A binder for this site on TolA, a cell envelope integrity protein of Gammaproteobacteria, had to reconcile different chemistries: an exposed strand edge offering backbone hydrogen bonds, and an adjoining helix on which nonpolar side chains lay among charged ones.

The target sequence was: MAASPDKAIETQYVSSSERTSDVSEDIRLYAHQIKSAIEKQFGDASKYSGKECTLRMHMAPNGLLLEVKRESGDLDLCREAMNAIKNADIPAPPSPEVYKVFQNGVLDFKP

The starting minibinder, of 76 residues, was: QKKLKIKLRLPMSPENFYLLYNRLKKSGKSPAMKNLLKKLEGMSEEEMMKYMAENPEAQEIMMEAFQEAVDAEEQQ

Computed backbone of the complex, before any changes:
Amino acid sequence: MAASPDKAIETQYVSSSERTSDVSEDIRLYAHQIKSAIEKQFGDASKYSGKECTLRMHMAPNGLLLEVKRESGDLDLCREAMNAIKNADIPAPPSPEVYKVFQNGVLDFKP
Amino acid sequence: QKKLKIKLRLPMSPENFYLLYNRLKKSGKSPAMKNLLKKLEGMSEEEMMKYMAENPEAQEIMMEAFQEAVDAEEQQ
Repeated sequence: MAASPDKAIETQYVSSSERTSDVSEDIRLYAHQIKSAIEKQFGDASKYSGKECTLRMHMAPNGLLLEVKRESGDLDLCREAMNAIKNADIPAPPSPEVYKVFQNGVLDFKP
Repeated sequence: QKKLKIKLRLPMSPENFYLLYNRLKKSGKSPAMKNLLKKLEGMSEEEMMKYMAENPEAQEIMMEAFQEAVDAEEQQ
């Protein structure tokens, strides 16, 4: 029986995945993916209506957002936003070129 | 308003700007962005990177155009 768990051997390497779109399109799509992943983890934003939060972040090569720090904004909103970022399933950048763009950034939250 | 709005602002290093330029020239609609694109037209890659590094106002215009492009993705 060769119902082998070869899925357990699959390294998930993207060894020869060609680029079917230019890097600028990948950048736009990746930004959308980041926003969506964080939005999914954010709770009821209406209780912060009229508030703002600005967070500075750094991205690891695998897509994990590190060193998220409040730059300005409402403390309670920022705490909620930082928790949402911590729980977000942000995919890895699709290429080193995209990673360089998102390596450092600022996130503005305006419920 | 119950819908959370998240904006991602990126530091506009010369490399980041160049990577975004091709996308932004397709979608830039504001008068400021259109004027910037005409100014950049005809510049080499190196000239563009230098211009952006020396002109913070241009950097902000490009970042605003990027935000619009990201928001447009949500509508489609």

All structures were predicted, and each effect came from comparing computed interfaces, not from measurement. Initially, binder Lys5, Lys7 and Arg9 paired through their backbones with target Lys110, Asp108 and Val106, while the binder's first and fourth helices met the target helix. Each step altered the current lead, meaning the best design so far, and changes were kept only where stated.

The first step, A69F, enlarged a fourth-helix alanine that grazed target Arg28. It scored level with the start. The ring lay against target Ser24 and Arg28, but binder Leu20, Arg23 and Phe66 lost contacts, perhaps cancelling the gain.

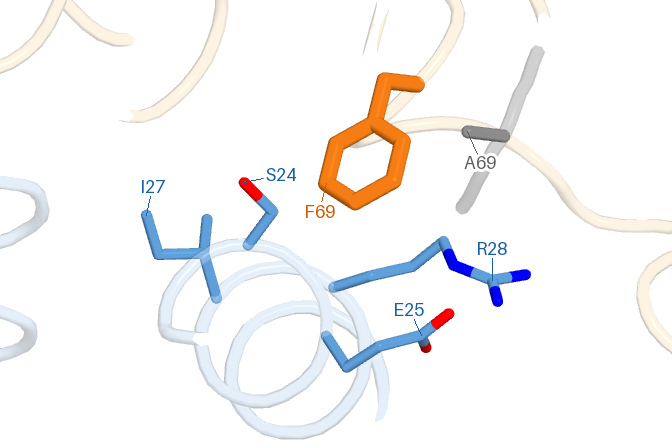
A69F is shown near target Ser24 and Arg28, with the old side chain gray, the new one orange and target residues blue. In every panel, a dashed line is a polar contact in that particular model; the description keeps to bonds found in a majority of the models.

L8V shortened a strand residue that touched target Ala31, Phe102 and Leu107. The calculation was indifferent. Valine gave up Ala31 but held the other partners, which apparently sufficed.

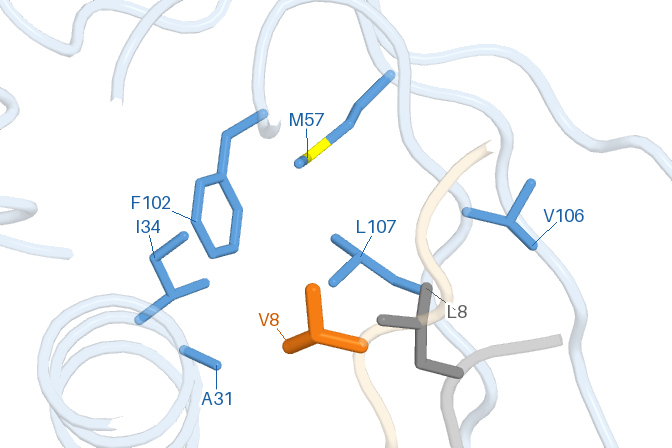
L8V is shown with target Ala31, Phe102 and Leu107.

In the fourth helix, E73Q neutralized a glutamate that lay against target His32 and formed a salt bridge with Arg28. Predicted binding hardly moved. Glutamine kept both neighbors and hydrogen-bonded to Arg28, suggesting that the charge was dispensable.

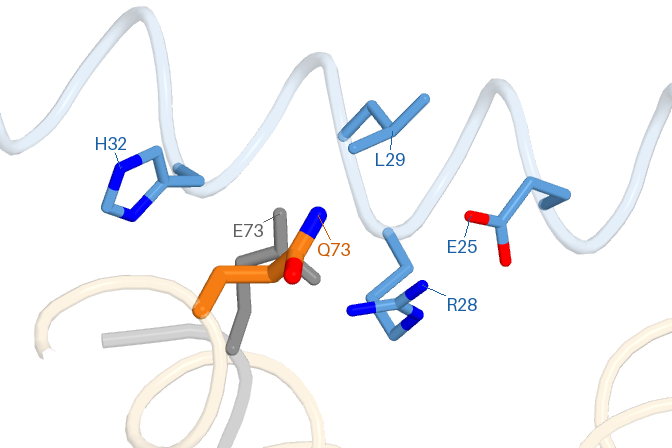
E73Q appears beside target Arg28 and His32.

R9M, L10H and N16D came together. Binder Arg9 had contacted target Val106 and Asp108, the loop residue Leu10 target Val101 and Phe102, and the first-helix Asn16 target Val101. The combination was expected to hurt. No reliable pose emerged; losing the salt bridge to Asp108 or adding polarity beside nonpolar residues could have been responsible.

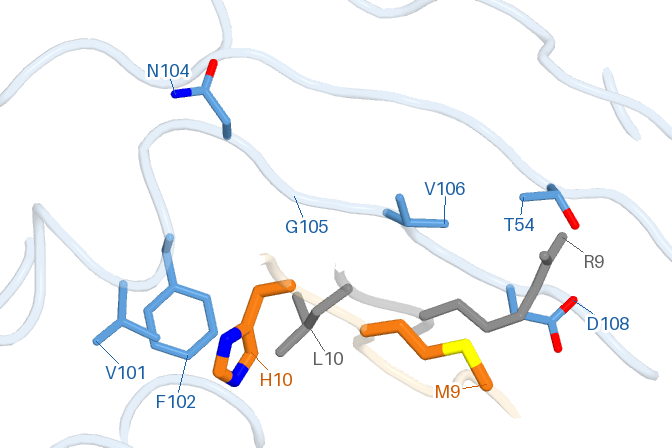
R9M and L10H are shown with target Val101, Phe102, Val106 and Asp108.

L10K altered the same loop leucine, alongside D71E and E74D, which exchanged fourth-helix acids that formed salt bridges with target Lys35. This variant scored below the current lead. Its placement was uncertain, and a charge beside target Val101 and Phe102 was only one possible cause.

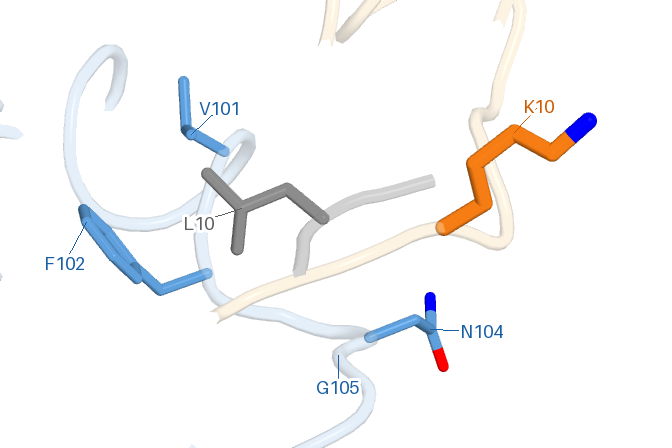
L10K appears near target Val101 and Phe102.

E74D was then made alone, shortening a glutamate that touched target His32 and paired with Lys35, close to the like-charged Glu39. The effect was neutral. Aspartate hydrogen-bonded to His32, seemingly shedding both an attraction and a repulsion. The preceding loss therefore probably involved the other changes.

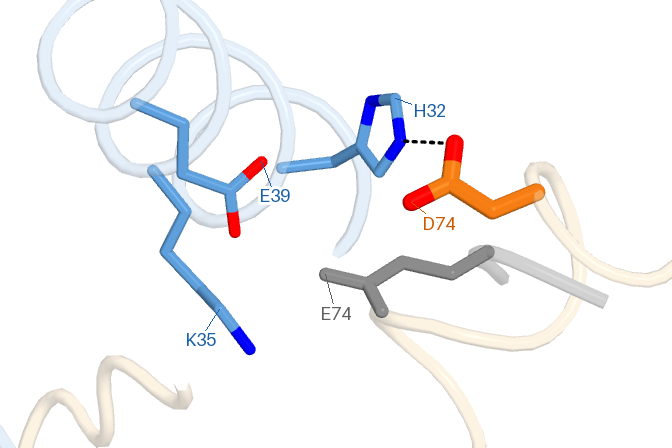
E74D is shown with target His32, Lys35 and Glu39.

R23L replaced a first-helix arginine that hydrogen-bonded to target Ser24 and formed a salt bridge with Glu25, while resting against the positive Arg28. The change was predicted to boost binding and gave the new lead. Leucine still contacted Ser24 and Arg28, so relief of charge repulsion plausibly outweighed the lost polar bonds.

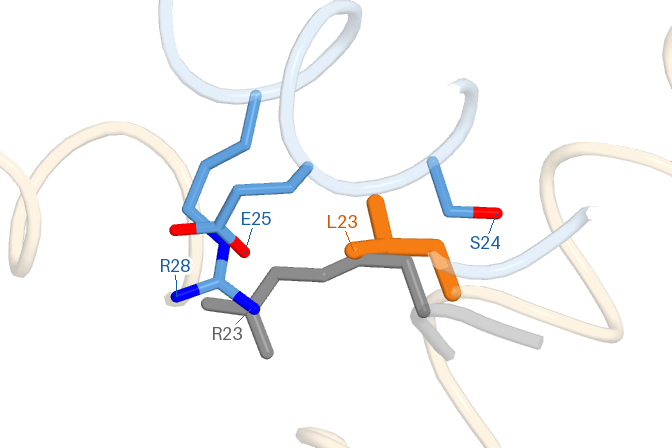
R23L appears with target Ser24, Glu25 and Arg28.

L23A trimmed that leucine where it met target Ser24 and Arg28. The calculation disfavored it. Alanine touched target Ile27 instead, and binder Leu19 lost its packing against target Val23 and Ile27. The position thus seemed to need bulk as well as freedom from positive charge.

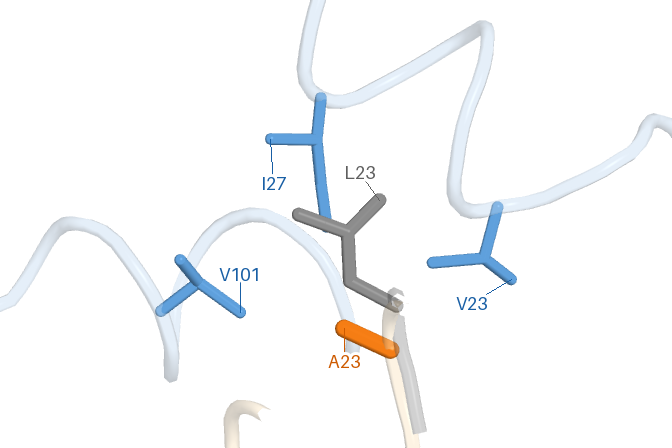
L23A is shown near target Val23 and Ile27, with the old binder laid onto the new pose.

I6E, K7F and F66V were combined next. Binder Ile6 had nestled among target Lys35, Ile38, Glu39 and Phe109, Lys7 had paired with target Asp108, and the fourth-helix Phe66 had covered target Ile27 and Ala31. The set was predicted to destabilize the complex severely. No dependable pose remained. A buried carboxylate and a missing ring were both plausible causes, which this step could not separate.

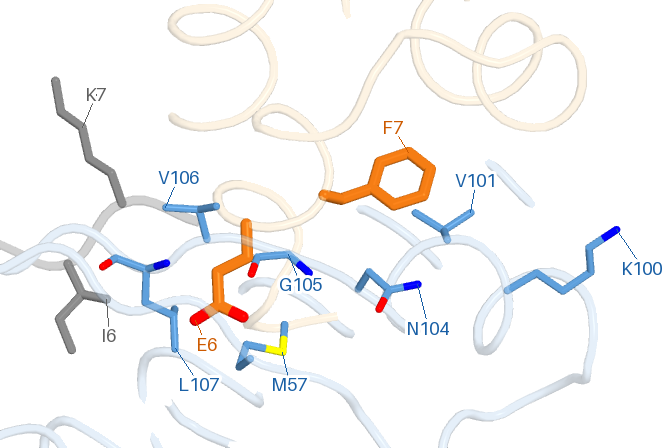
I6E and K7F are shown with target Val101, Val106 and Leu107, the variant laid onto the earlier pose.

I6F put a ring in place of the same isoleucine, beside target Ile38 and Phe109. It scored on a par with the current lead. Phenylalanine traded target Glu39 for Leu107, while binder Leu4 lost some packing; the site appeared to accept a larger hydrophobe without rewarding it.

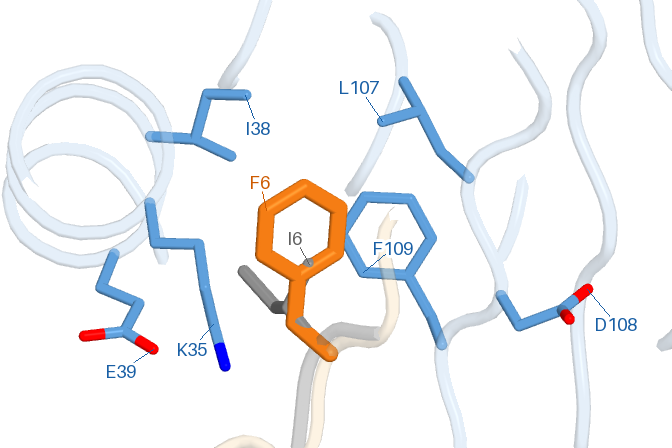
I6F appears among target Lys35, Ile38, Leu107 and Phe109.

F66W enlarged the ring lying over target Ile27 and Ala31. Computed binding stayed about the same. Tryptophan preserved both contacts and reached target Arg28, suggesting that either aromatic could cover this surface.

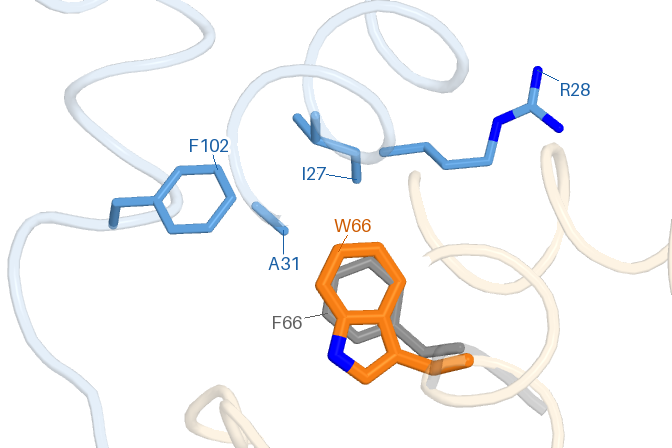
F66W is shown with target Ile27, Arg28 and Ala31.

N16V replaced the amide resting on target Val101. It was expected neither to help nor to hurt. Valine made the same contact, which apparently did not depend on a polar group.

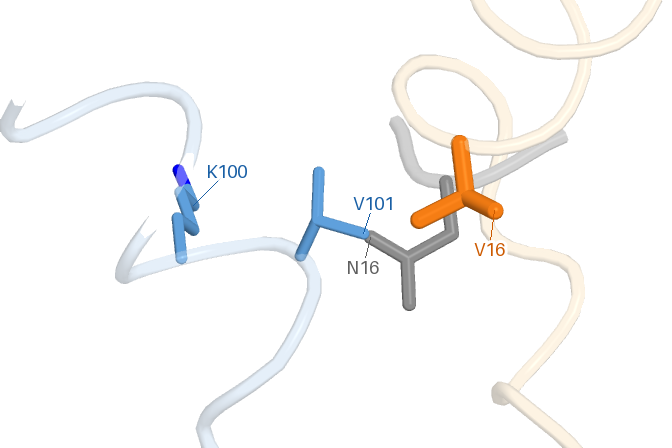
N16V appears beside target Lys100 and Val101.

E74T removed an acid that lay against target His32. The calculation showed no clear preference. Threonine also touched His32, implying that negative charge was unnecessary here.

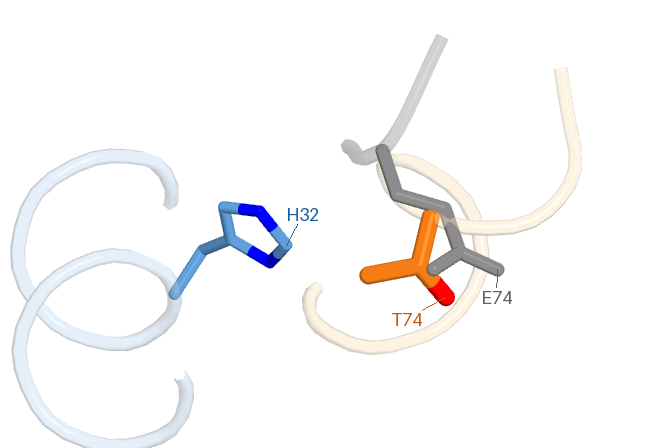
E74T is shown with target His32.

S27T added a methyl group to a first-helix serine at the fringe of target Arg28. The variant scored much like the current lead. Threonine made no consistent target contact, as might be expected at a peripheral position.

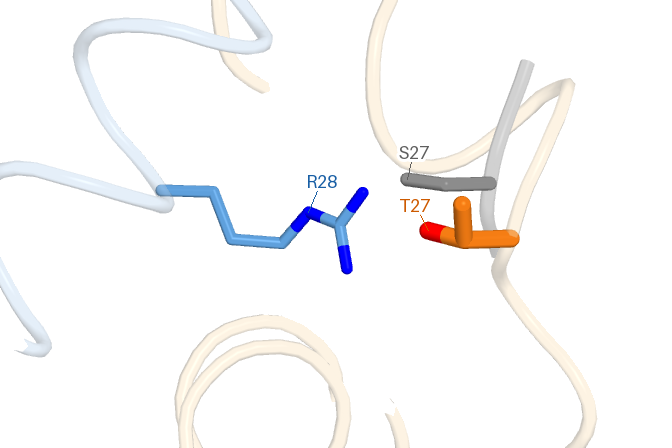
S27T appears near target Arg28.

E73L replaced a glutamate that, in the current lead, lay against target Arg28 and Leu29 and near the acidic Glu25. It was predicted to stabilize the complex and was carried forward. Leucine spanned target Arg28, Leu29 and His32, and binder Ala69 gained a backbone hydrogen bond to Arg28. Because glutamine had been neutral, albeit in an earlier background, nonpolar packing probably mattered beyond charge removal.

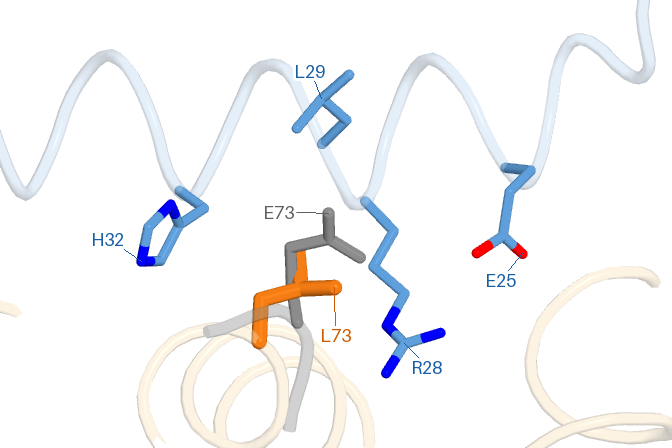
E73L is shown with target Glu25, Arg28, Leu29 and His32.

F66I exchanged the ring over target Ile27 and Ala31 for a branched aliphatic group. It scored far below the current lead. Isoleucine had no lasting contact with the target, suggesting that it lacked the reach of phenylalanine or tryptophan.

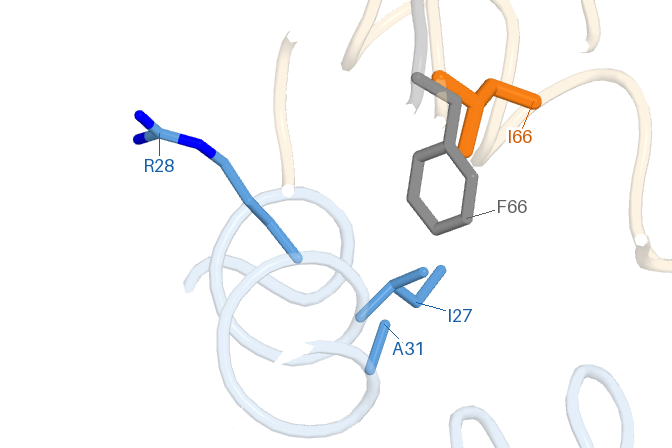
F66I appears with target Ile27, Arg28 and Ala31.

A69F was tried again, now that the alanine had a backbone hydrogen bond to target Arg28. The calculation strongly disfavored it. Phenylalanine kept that bond and lay against Arg28, but binder Leu19, Leu23 and Leu73 lost interactions with target Ser24, Arg28 and Leu29, respectively. A ring tolerated at the start may have crowded the leucines introduced since.

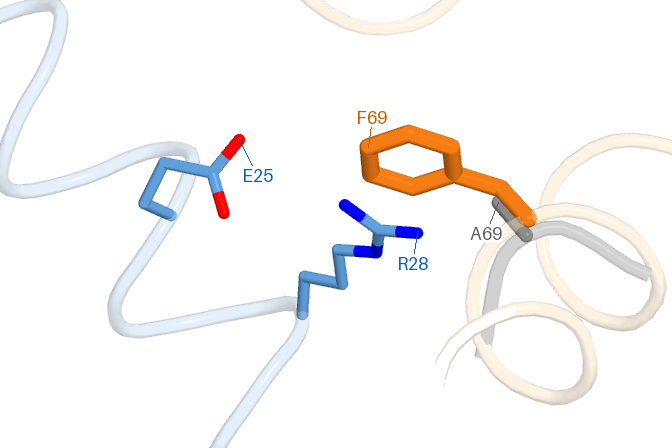
A69F is shown near target Glu25 and Arg28.

K5L, L10F and E74D were applied together. Binder Lys5 had paired with the backbone of target Lys110, Leu10 had touched target Phe102, and Glu74 had lain on target His32 near Glu39. The combination was expected to help and became the lead. Leu5 kept the pairing and added packing against Lys110, Phe10 covered target Val101 and Phe102, and Asp74 hydrogen-bonded to His32. Binder Leu8 also reached target Ile34. Since E74D alone had earlier been neutral, the added nonpolar contact was the likelier explanation, although no single change could be credited.

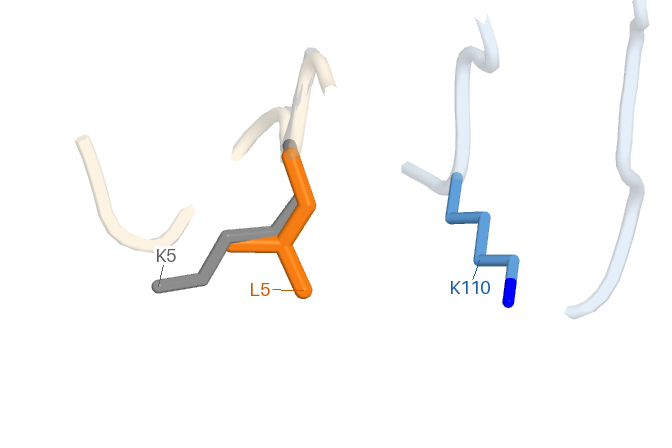
K5L appears beside target Lys110.

This design was the best overall. It carried K5L, L10F, R23L, E73L and E74D, had a confidently predicted interface, and scored far above the start.

Its sequence was: QKKLLIKLRFPMSPENFYLLYNLLKKSGKSPAMKNLLKKLEGMSEEEMMKYMAENPEAQEIMMEAFQEAVDALDQQ

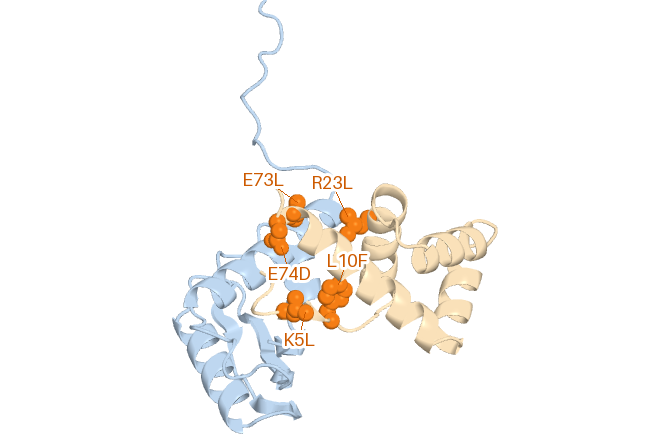
The whole final complex is shown with the target pale blue, the binder pale orange and side chains that differ from the start as orange spheres.

Taken together, the predictions favored a binder strand paired through positions 5, 7 and 9 with target Lys110, Asp108 and Val106, supported by hydrophobic side chains at 4, 6, 8 and 10, with some latitude in size at 6 and 8. Against the target helix they favored an aromatic ring at binder position 66 and leucines at 23 and 73, around target Arg28. Binder Asp71 retained its salt bridge to target Lys35, though it was never tested alone, while positions 16, 27 and 74 tolerated the single changes tried. The calculations argued against shrinking position 23 to alanine, losing the ring at 66, or placing a ring at 69 once the neighboring leucines were present. Less certainly, because the evidence came from combined changes, they also argued against charged side chains at 6 and 10.